# Editing an antibody Fv against a Streptomyces STAS domain

The target is a STAS domain-containing protein from Streptomyces.

Target sequence: MLQLISRQDDLVIASLEGEVDLFTSDEVRAAGERLLDDGCRLLILDTSPLTYIDSSGITALLALWQRLEDEHGALIMAIPDEHLRRRMGILGLDGVITVTATLHDALTRARAIGAGAVPRPRTSQTEAETA

Starting Fv, numbered sequentially along each chain: VH: EVQLVQSGAEVKKPGASVKVSCKASGYTFTRDDMHWVRQAPGQGLEWIGYIDPYNGRTTYRRKFQGRVTMTADTSTSTVYMELSSLRSEDTAVYYCARRRVFISRFDYWGQGTLVTVSS VL: DVQVTQSPSSLSASVGDRVTITCRSSQSASDELIGNRLSWYLHKPGKAPQLLIYEGSTRASGVPDRFSGSGSGTDFTLTISSLQPEDFATYYCQQQWNRLFTFGQGTKVEIK

Computed backbone of the complex, before any changes:
């Protein structure tokens, strides 16, 4: 389940709660897409309350990430659970989606992106983006 | 360096429309919002609205809803603001201003465009 | 709609004076995670507005340290510790509340 925590126009902080799997991933994707439709350009996902995620959940997150990339935004996941971060690494997703250990690190990264001090995610920032 | 260069001064009659342009350079045009702010003679700054140049999404101050239209041309890195049904109180200097994504500030401004509405 | 009110509307001061301008809003400019969405601008006739302070207290690049911002929630303050000849201008606070951006009515700082 995706829950809104805080919003200021194009900056949204939300949480992933409970299980994100075959039965819930469409709802998670739809909720994220509504945030993007409403002007979200930077989405920070706090995964502290996330208890389980499978390939369906990962596909939903990648769909949100792809749309943010297409719209010149960013997706940042705060993943305090070291085991989940390692799983994301095994799946190669930490090379695609920006991952931080804490929500505060995610906010720090977001401010750096907004200030122009750090490139947006590597696959988008090292190539000229086109319409 | 970031530059915002606006079109020249305009003189209009009441009831007409005006379209002001703002050409951006020195940054990736579609990554940041473009806002419009005006100042009437003897008055303070007044926010009008903004456009996201990537997808054309706009937000307007309620006072201007229905009279203002903002558009972006990504091929020329230019934002346009059109204000219709002009009144004498629309006489003002109109500024475009960039807001960096995620940051609540207007860091670069155009030089301003004087729009005069008179009989 | 968000209401943003500055105080005072105008003041007269001499070079070297300490000047304090307040900004009050109907909606909080503060969020525990996102921070303060309030900025201060200097505006002189015939020139574009110039950013002084953003996020409540952060000085913009090139802004002298005599300018400082403070406050939280609905109440913010701009302080000029020692007024200089180039500081005679109109000052504006500006708040972001979600998609709405609102300027205060301005404070004109005039030479005495």
């Amino acid at each position: 389940m995706l829950q809104l925590i805080s919003r200021q126009d194009d900056l949204v902080i939300a949480s992933l709660e409970g299980e994100v799997d075959l039965f819930t991933s469409d709802e998670v994707r739809a909720a994220g897409e509504r945030l993007l439709d409403d002007g979200c350009r930077l989405l920070i996902l706090d995964t502290s309350p996330l208890t389980y995620i499978d390939s369906s959940g990962i596909t939903a997150l990648l769909a949100l990430w792809q749309r943010l990339e297409d719209e010149h935004g960013a997706l940042i996941m705060a993943i305090p659970d070291e085991h989940l971060r390692r799983r994301m690494g095994i799946l190669g997703l930490d090379g695609v989606i920006t991952v931080t250990a804490t929500l505060h690190d995610a906010l720090t990264r977001a401010r750096a992106i907004g200030a122009g001090a750090v490139p947006r995610p590597r696959t988008s920032q090292t190539e000229a983006e086109t319409a | 360096e970031v530059q915002l260069v606006q079109s020249g001064a305009e003189v209009k009659k009441p009831g007409a429309s005006v379209k002001v342009s703002c050409k951006a350079s020195g940054y990736t045009f579609t990554r940041d919002d473009m806002h419009w702010v005006r100042q009437a003679p003897g008055q303070g700054l007044e926010w009008i609205g903004y456009i996201d140049p990537y997808n054309g999404r706009t937000t307007y101050r309620r006072k201007f809803q229905g009279r203002v239209t903002m558009t972006a041309d990504t091929s020329t890195s230019t934002v346009y603001m059109e204000l219709s049904s002009l009144r004498s109180e629309d006489t003002a200097v109109y500024y475009c201003a960039r807001r960096r994504v995620f940051i609540s500030r207007f860091d670069y401004w155009g030089q301003g465009t004087l729009v005069t509405v008179s009989s | 709609d968000v209401q943003v009110t500055q105080s005072p509307s105008s003041l007269s001061a001499s070079v070297g004076d300490r000047v304090t301008i307040t900004c009050r809003s109907s909606q909080s400019a503060s969020d525990e995670l996102i921070g303060n969405r309030l900025s201060w601008y200097l505006h002189k006739p015939g020139k574009a507005p110039q950013l002084l302070i953003y996020e409540g207290s952060t000085r913009a690049s090139g802004v002298p340290d005599r300018f400082s911002g403070s406050g939280s929630g609905t109440d913010f303050t701009l302080t000029i510790s020692s007024l200089q000849p180039e500081d005679f201008a109109t000052y504006y606070c500006q708040q972001q509340w979600n998609r709405l951006f609102t300027f205060g009515q301005g404070t004109k700082v005039e030479i005495k």

Every structure and binding outcome here comes from computation, and none is measured.

## 1. Light Ile34 to Tyr, light Arg37 to Leu

The starting design is the first incumbent. Its light Ile34 lies against target Ser6, Arg7, Gln8 and Leu11, and light Arg37 also touches Gln8.

If tested, this variant is expected to come out behind the incumbent. No reliable pose emerges, so the cause stays open.

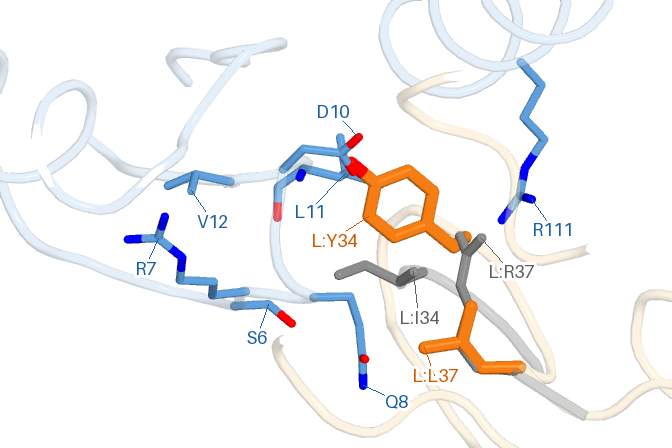
Light Ile34 to Tyr and Arg37 to Leu, overlaid on the starting pose near target Gln8 and Leu11, with old side chains gray, new ones orange and target residues blue. Here and below, any dashes link polar atoms that lie close in one sampled model; some don't hold up in repeat predictions, and the text doesn't count them.

## 2. Light Ile34 to Tyr, light Gln96 to Arg

Tyrosine again replaces the isoleucine beside target Leu11, while arginine replaces a glutamine that grazes target Gln8 and Asp9.

The predicted verdict is a loss. The pose is uncertain, and although the bulky tyrosine is a shared suspect, neither variant isolates it.

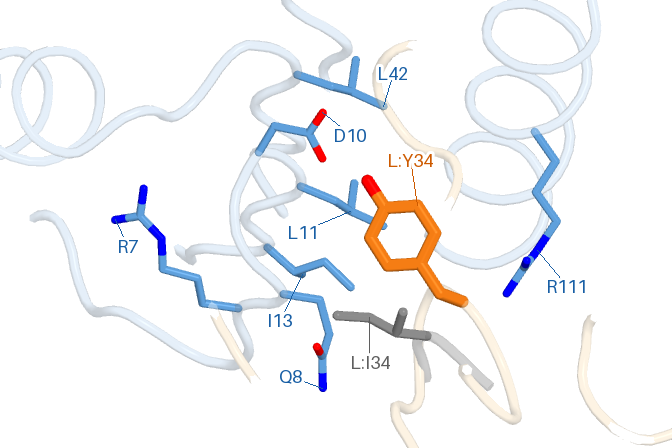
Light Ile34 to Tyr, overlaid on the starting pose near target Gln8, Leu11 and Ile13.

## 3. Heavy Thr30 to Glu, heavy Phe102 to Tyr

These residues hydrogen-bond through their backbones to target Arg41 and Asp10, respectively. Heavy Phe102 also rests against target Arg41, Leu42, Ile113 and Gly114.

Modeling suggests that the binder loses affinity. It cannot be placed confidently, but a hydroxyl may be unwelcome among the ring's largely nonpolar neighbors.

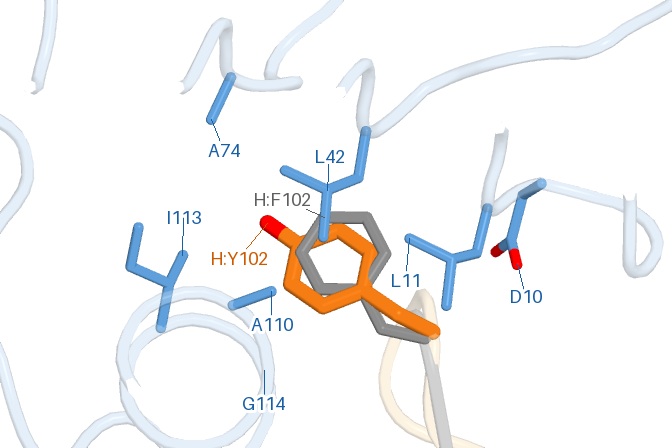
Heavy Phe102 to Tyr, with target Asp10, Leu42 and Ile113.

## 4. Heavy Asp33 to Tyr, heavy Val101 to Ile

Heavy Asp33 sits near target Asp9 and Asp10, while heavy Val101 contacts target Arg41.

For this variant, predicted association is strongly favored over the incumbent, and both edits carry forward. Heavy Tyr33 hydrogen-bonds to target Asp10 and leans on it and Arg41, whereas heavy Ile101 makes only glancing contacts. Relief of repulsion between acidic groups plausibly contributes, even though heavy Arg99 loses its salt bridge to target Asp10.

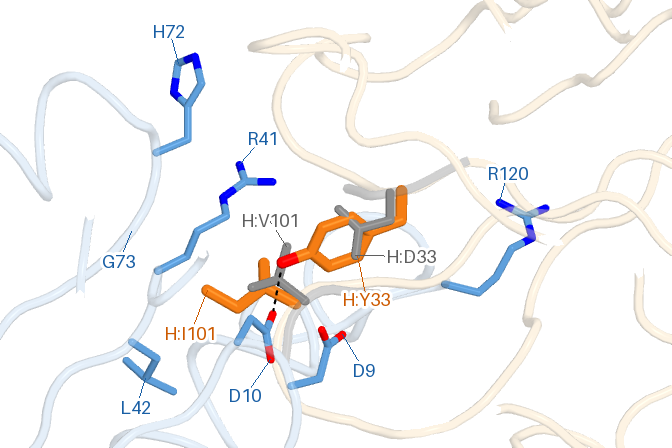
Heavy Asp33 to Tyr and Val101 to Ile, with target Asp9, Asp10 and Arg41.

## 5. Heavy Tyr33 to Lys, heavy Ile101 to Phe

A positive charge replaces the tyrosine spanning target Asp10 and Arg41, and a ring replaces the isoleucine skimming target Leu42.

The prediction flags a possible affinity loss. Heavy Phe101 contacts target Arg41, Leu42 and Ile113. Heavy Lys33 forms a salt bridge with target Asp10 but approaches the positive Arg41, suggesting that this mixed-charge patch prefers a neutral partner.

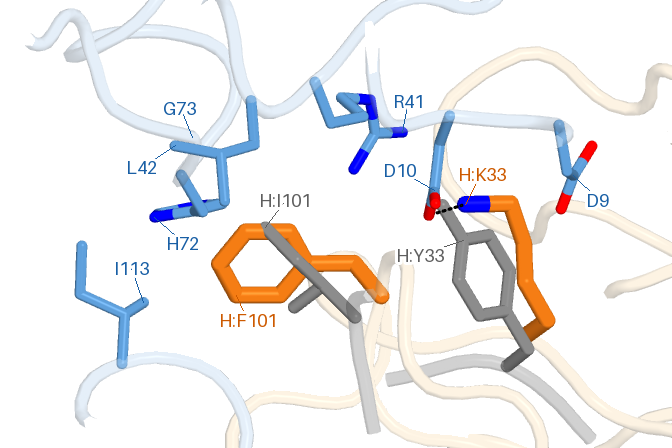
Heavy Tyr33 to Lys and Ile101 to Phe, with target Asp10, Arg41 and Leu42.

## 6. Heavy Tyr33 to Asp, heavy Tyr54 to Lys

Two rings give way to charges: heavy Tyr33 against target Asp10 and Arg41, and heavy Tyr54 against target Glu71 and His72.

This variant is expected to finish far behind the incumbent. There is no dependable pose, though renewed repulsion from the target's aspartates is a likely factor.

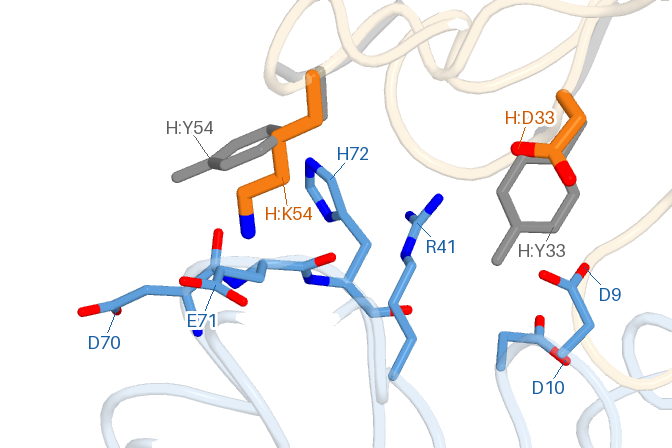
Heavy Tyr33 to Asp and Tyr54 to Lys, overlaid on the earlier pose near target Asp10 and Glu71.

## 7. Heavy Tyr54 to Lys, heavy Phe102 to Leu

Heavy Tyr54 touches target Glu71 and His72. In this incumbent, heavy Phe102 nestles among target Leu11, Leu42, Ala110 and Arg111.

The computed verdict is a large loss. The binder's placement is unresolved, but removing either ring could sacrifice close packing.

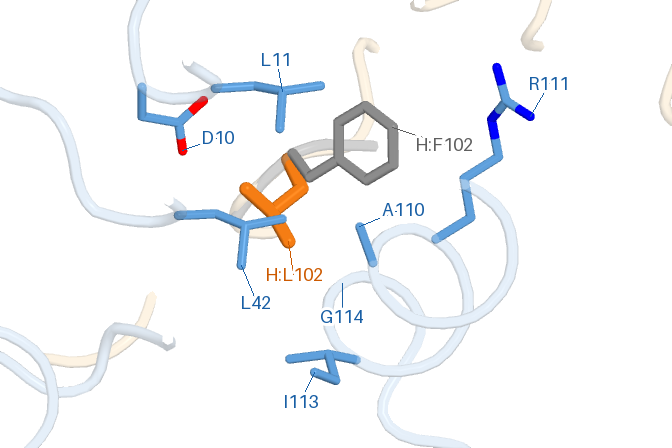
Heavy Phe102 to Leu, with target Leu11, Leu42 and Ala110.

## 8. Heavy Arg57 to His, heavy Phe102 to Met

Heavy Arg57 forms a salt bridge with target Asp38, and heavy Phe102 covers the patch around target Leu11 and Leu42.

Modeling suggests a steep drop in affinity. Heavy His57 loses the bridge and only brushes target Asp37. Heavy Met102 keeps the backbone bond and most neighbors but loses target Arg111. Both the missing charge pair and the more flexible side chain may cost something.

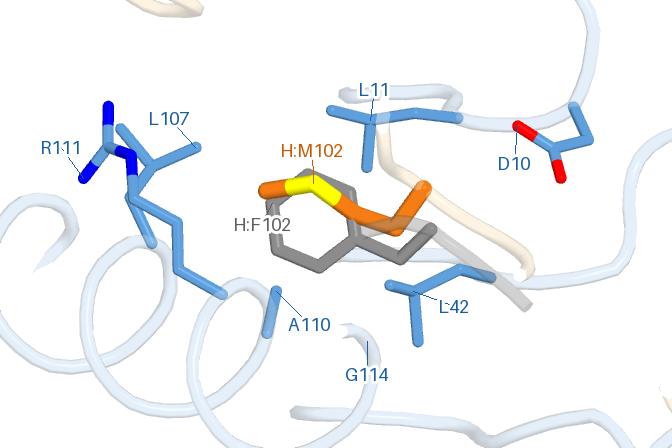
Heavy Phe102 to Met, with target Leu11, Leu42 and Arg111.

## 9. Heavy Phe102 to Tyr, light Asn98 to His

The ring beside target Leu11 and Leu42 gains a hydroxyl. Histidine replaces light Asn98, which hydrogen-bonds to target Gln8 and the Asp9 backbone.

Predicted association is strongly disfavored relative to the incumbent. No trustworthy pose shows why, though burying the hydroxyl or disturbing the asparagine's bonds could be responsible.

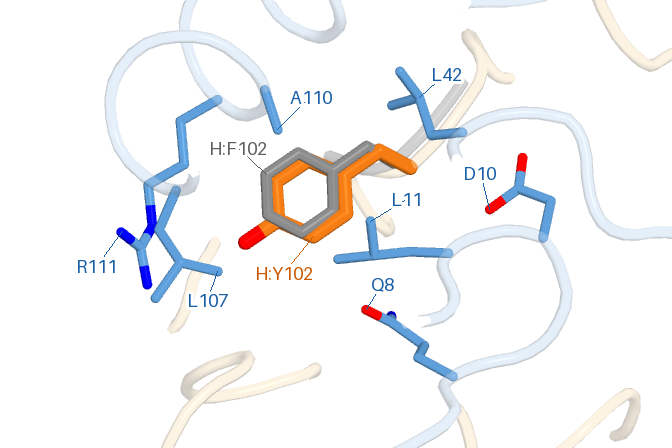
Heavy Phe102 to Tyr, with target Leu11, Leu42 and Ala110.

## 10. Heavy Tyr54 to Leu, heavy Ile103 to Asn

Heavy Tyr54 rests on target Glu71 and His72, while heavy Ile103 meets a target helix at Arg111, Gly114 and Ala115.

The prediction flags a large affinity gain, and both edits join the incumbent. Heavy Leu54 keeps the tyrosine's neighbors and adds target Arg41. Heavy Asn103 trades packing for a hydrogen bond to the target's Gly114 backbone. Either change could improve the fit.

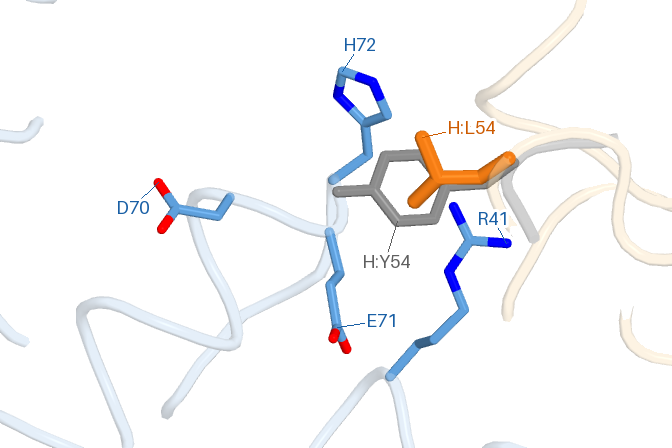
Heavy Tyr54 to Leu, with target Arg41, Glu71 and His72.

## 11. Heavy Leu54 to Ile, light Asn98 to Ser

One edit moves the branch point of the leucine touching target Arg41, Glu71 and His72. The other shortens the asparagine bonded to target Gln8 and Asp9.

If tested, the pair is predicted to trail the incumbent by a wide margin. Heavy Ile54 misses target Arg41, and light Ser98 keeps neither hydrogen bond, suggesting that shape and reach matter even between similar residues.

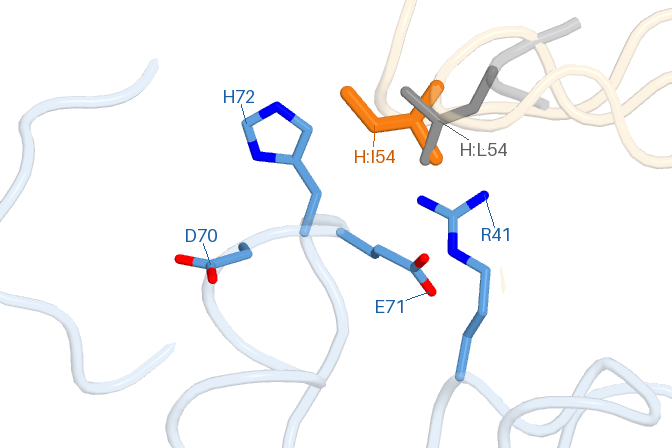
Heavy Leu54 to Ile, with target Arg41, Glu71 and His72.

## 12. Light Leu33 to Ser, light Gln96 to Thr

Light Leu33 contacts target Ile13 and Leu103, while light Gln96 skims target Gln8 and Asp9.

The modeled verdict is a large loss. Light Ser33 instead touches target Leu107 and bonds through its backbone to Arg111, and light Thr96 makes no lasting contact. Light Asp31 also loses its bond to target Ser6, so removing a hydrophobic anchor may unsettle the loop.

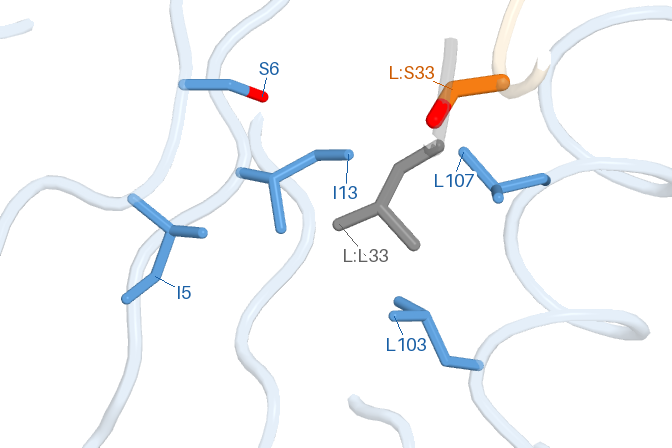
Light Leu33 to Ser, with target Ile13, Leu103 and Leu107.

## 13. Light Ile34 to Leu, light Arg37 to Gly

Light Ile34 now lies along target Arg7, Gln8, Leu11 and Ile13, its backbone bonded to Arg111. Light Arg37 leans on target Gln8.

Modeling suggests that affinity falls. Light Leu34 packs similarly but lacks that bond, and light Gly37 has no side chain to reach the target. Light Asp31 releases target Ser6, perhaps because glycine loosens the loop.

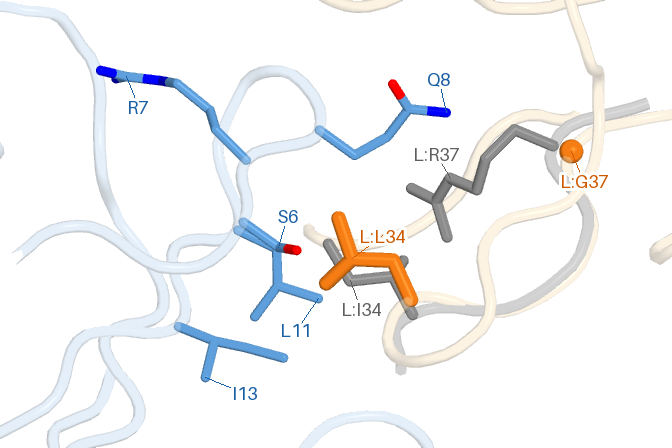
Light Ile34 to Leu and Arg37 to Gly, with target Ser6, Gln8 and Leu11.

## 14. Heavy Asn103 to Phe, heavy Arg105 to Tyr

Heavy Asn103 bonds to the target's Gly114 backbone, while heavy Arg105 has no consistent target partner.

Predicted association is favored over the incumbent, and both edits carry forward. Heavy Phe103 covers target Arg111, Gly114 and Ala115, and heavy Arg99 regains its bridge to target Asp10. Small helix residues probably leave room for a broad ring. Heavy Tyr105 stays off the target, though it could help indirectly.

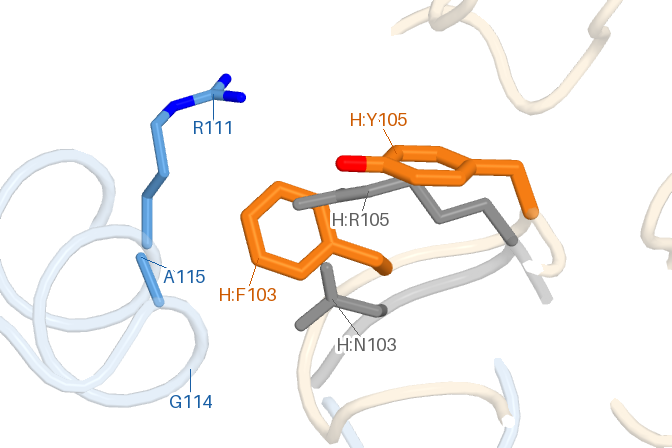
Heavy Asn103 to Phe and Arg105 to Tyr, with target Arg111, Gly114 and Ala115.

## 15. Light Leu33 to Ile, light Ile34 to Tyr

Light Leu33 spans target Ile13 and Leu103, and light Ile34 contacts target Ser6 through Gln8, Leu11 and Ile13.

The prediction flags a possible affinity loss. Light Tyr34 adds hydrogen bonds to target Ser6, but light Asp31 loses its own, and light Ile33 misses target Leu103. The pose shifts, possibly to accommodate the ring.

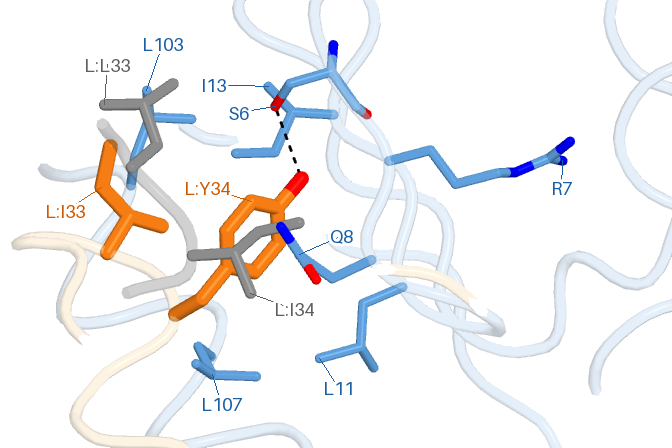
Light Leu33 to Ile and Ile34 to Tyr, with target Ser6, Ile13 and Leu103.

## 16. Heavy Tyr27 to Ile, heavy Arg31 to Lys

Heavy Tyr27 grazes target Thr130 and Ala131. Heavy Arg31 touches target His72 and hydrogen-bonds to Arg41 and the Ile113 backbone.

This variant is expected to come out about level with the incumbent, which stays. Heavy Ile27 and Lys31 make little contact, but new interactions, including heavy Arg100 bonding to the target's Gly114 backbone, may compensate.

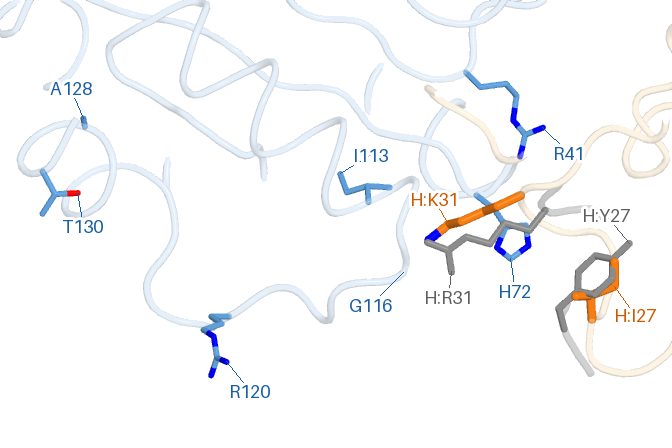
Heavy Tyr27 to Ile and Arg31 to Lys, with target Arg41, His72 and Thr130.

## What this target wants

The best design is variant 14, predicted to bind far better than the start. It carries heavy Tyr33, Leu54, Ile101, Phe103 and Tyr105, with the light chain unchanged.

Final Fv: VH: EVQLVQSGAEVKKPGASVKVSCKASGYTFTRDYMHWVRQAPGQGLEWIGYIDPLNGRTTYRRKFQGRVTMTADTSTSTVYMELSSLRSEDTAVYYCARRRIFFSYFDYWGQGTLVTVSS VL: DVQVTQSPSSLSASVGDRVTITCRSSQSASDELIGNRLSWYLHKPGKAPQLLIYEGSTRASGVPDRFSGSGSGTDFTLTISSLQPEDFATYYCQQQWNRLFTFGQGTKVEIK

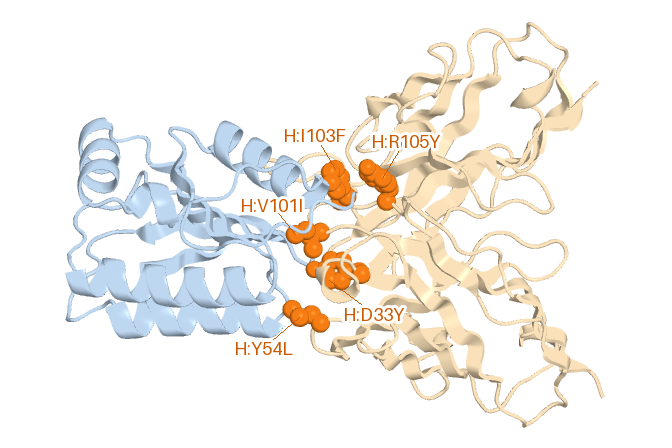
The final complex, with the target pale blue, the binder pale orange and side chains that differ from the start as orange spheres.

Because the edits come in pairs, preferences at single positions are inferences. Around target Asp9, Asp10 and Arg41, the predictions favor neutral, aromatic heavy Tyr33, with heavy Arg99 and Asp52 supplying salt bridges and heavy Leu54 and Ile101 adding nonpolar contact. They favor phenylalanine at heavy 102, against target Leu11 and Leu42, and at heavy 103, over target Gly114 and Ala115.

On the light chain, they favor aliphatic Leu33 and Ile34 against target Ile13, with light Asp31, Arg37 and Asn98 engaging the target's stretch from Ser6 to Asp9.

The predictions argue against either charge at heavy 33, lysine or isoleucine at heavy 54, and replacing heavy Phe102. They also discourage a small polar residue at light 33, tyrosine at light 34, and giving up the hydrogen bonds of light Asn98.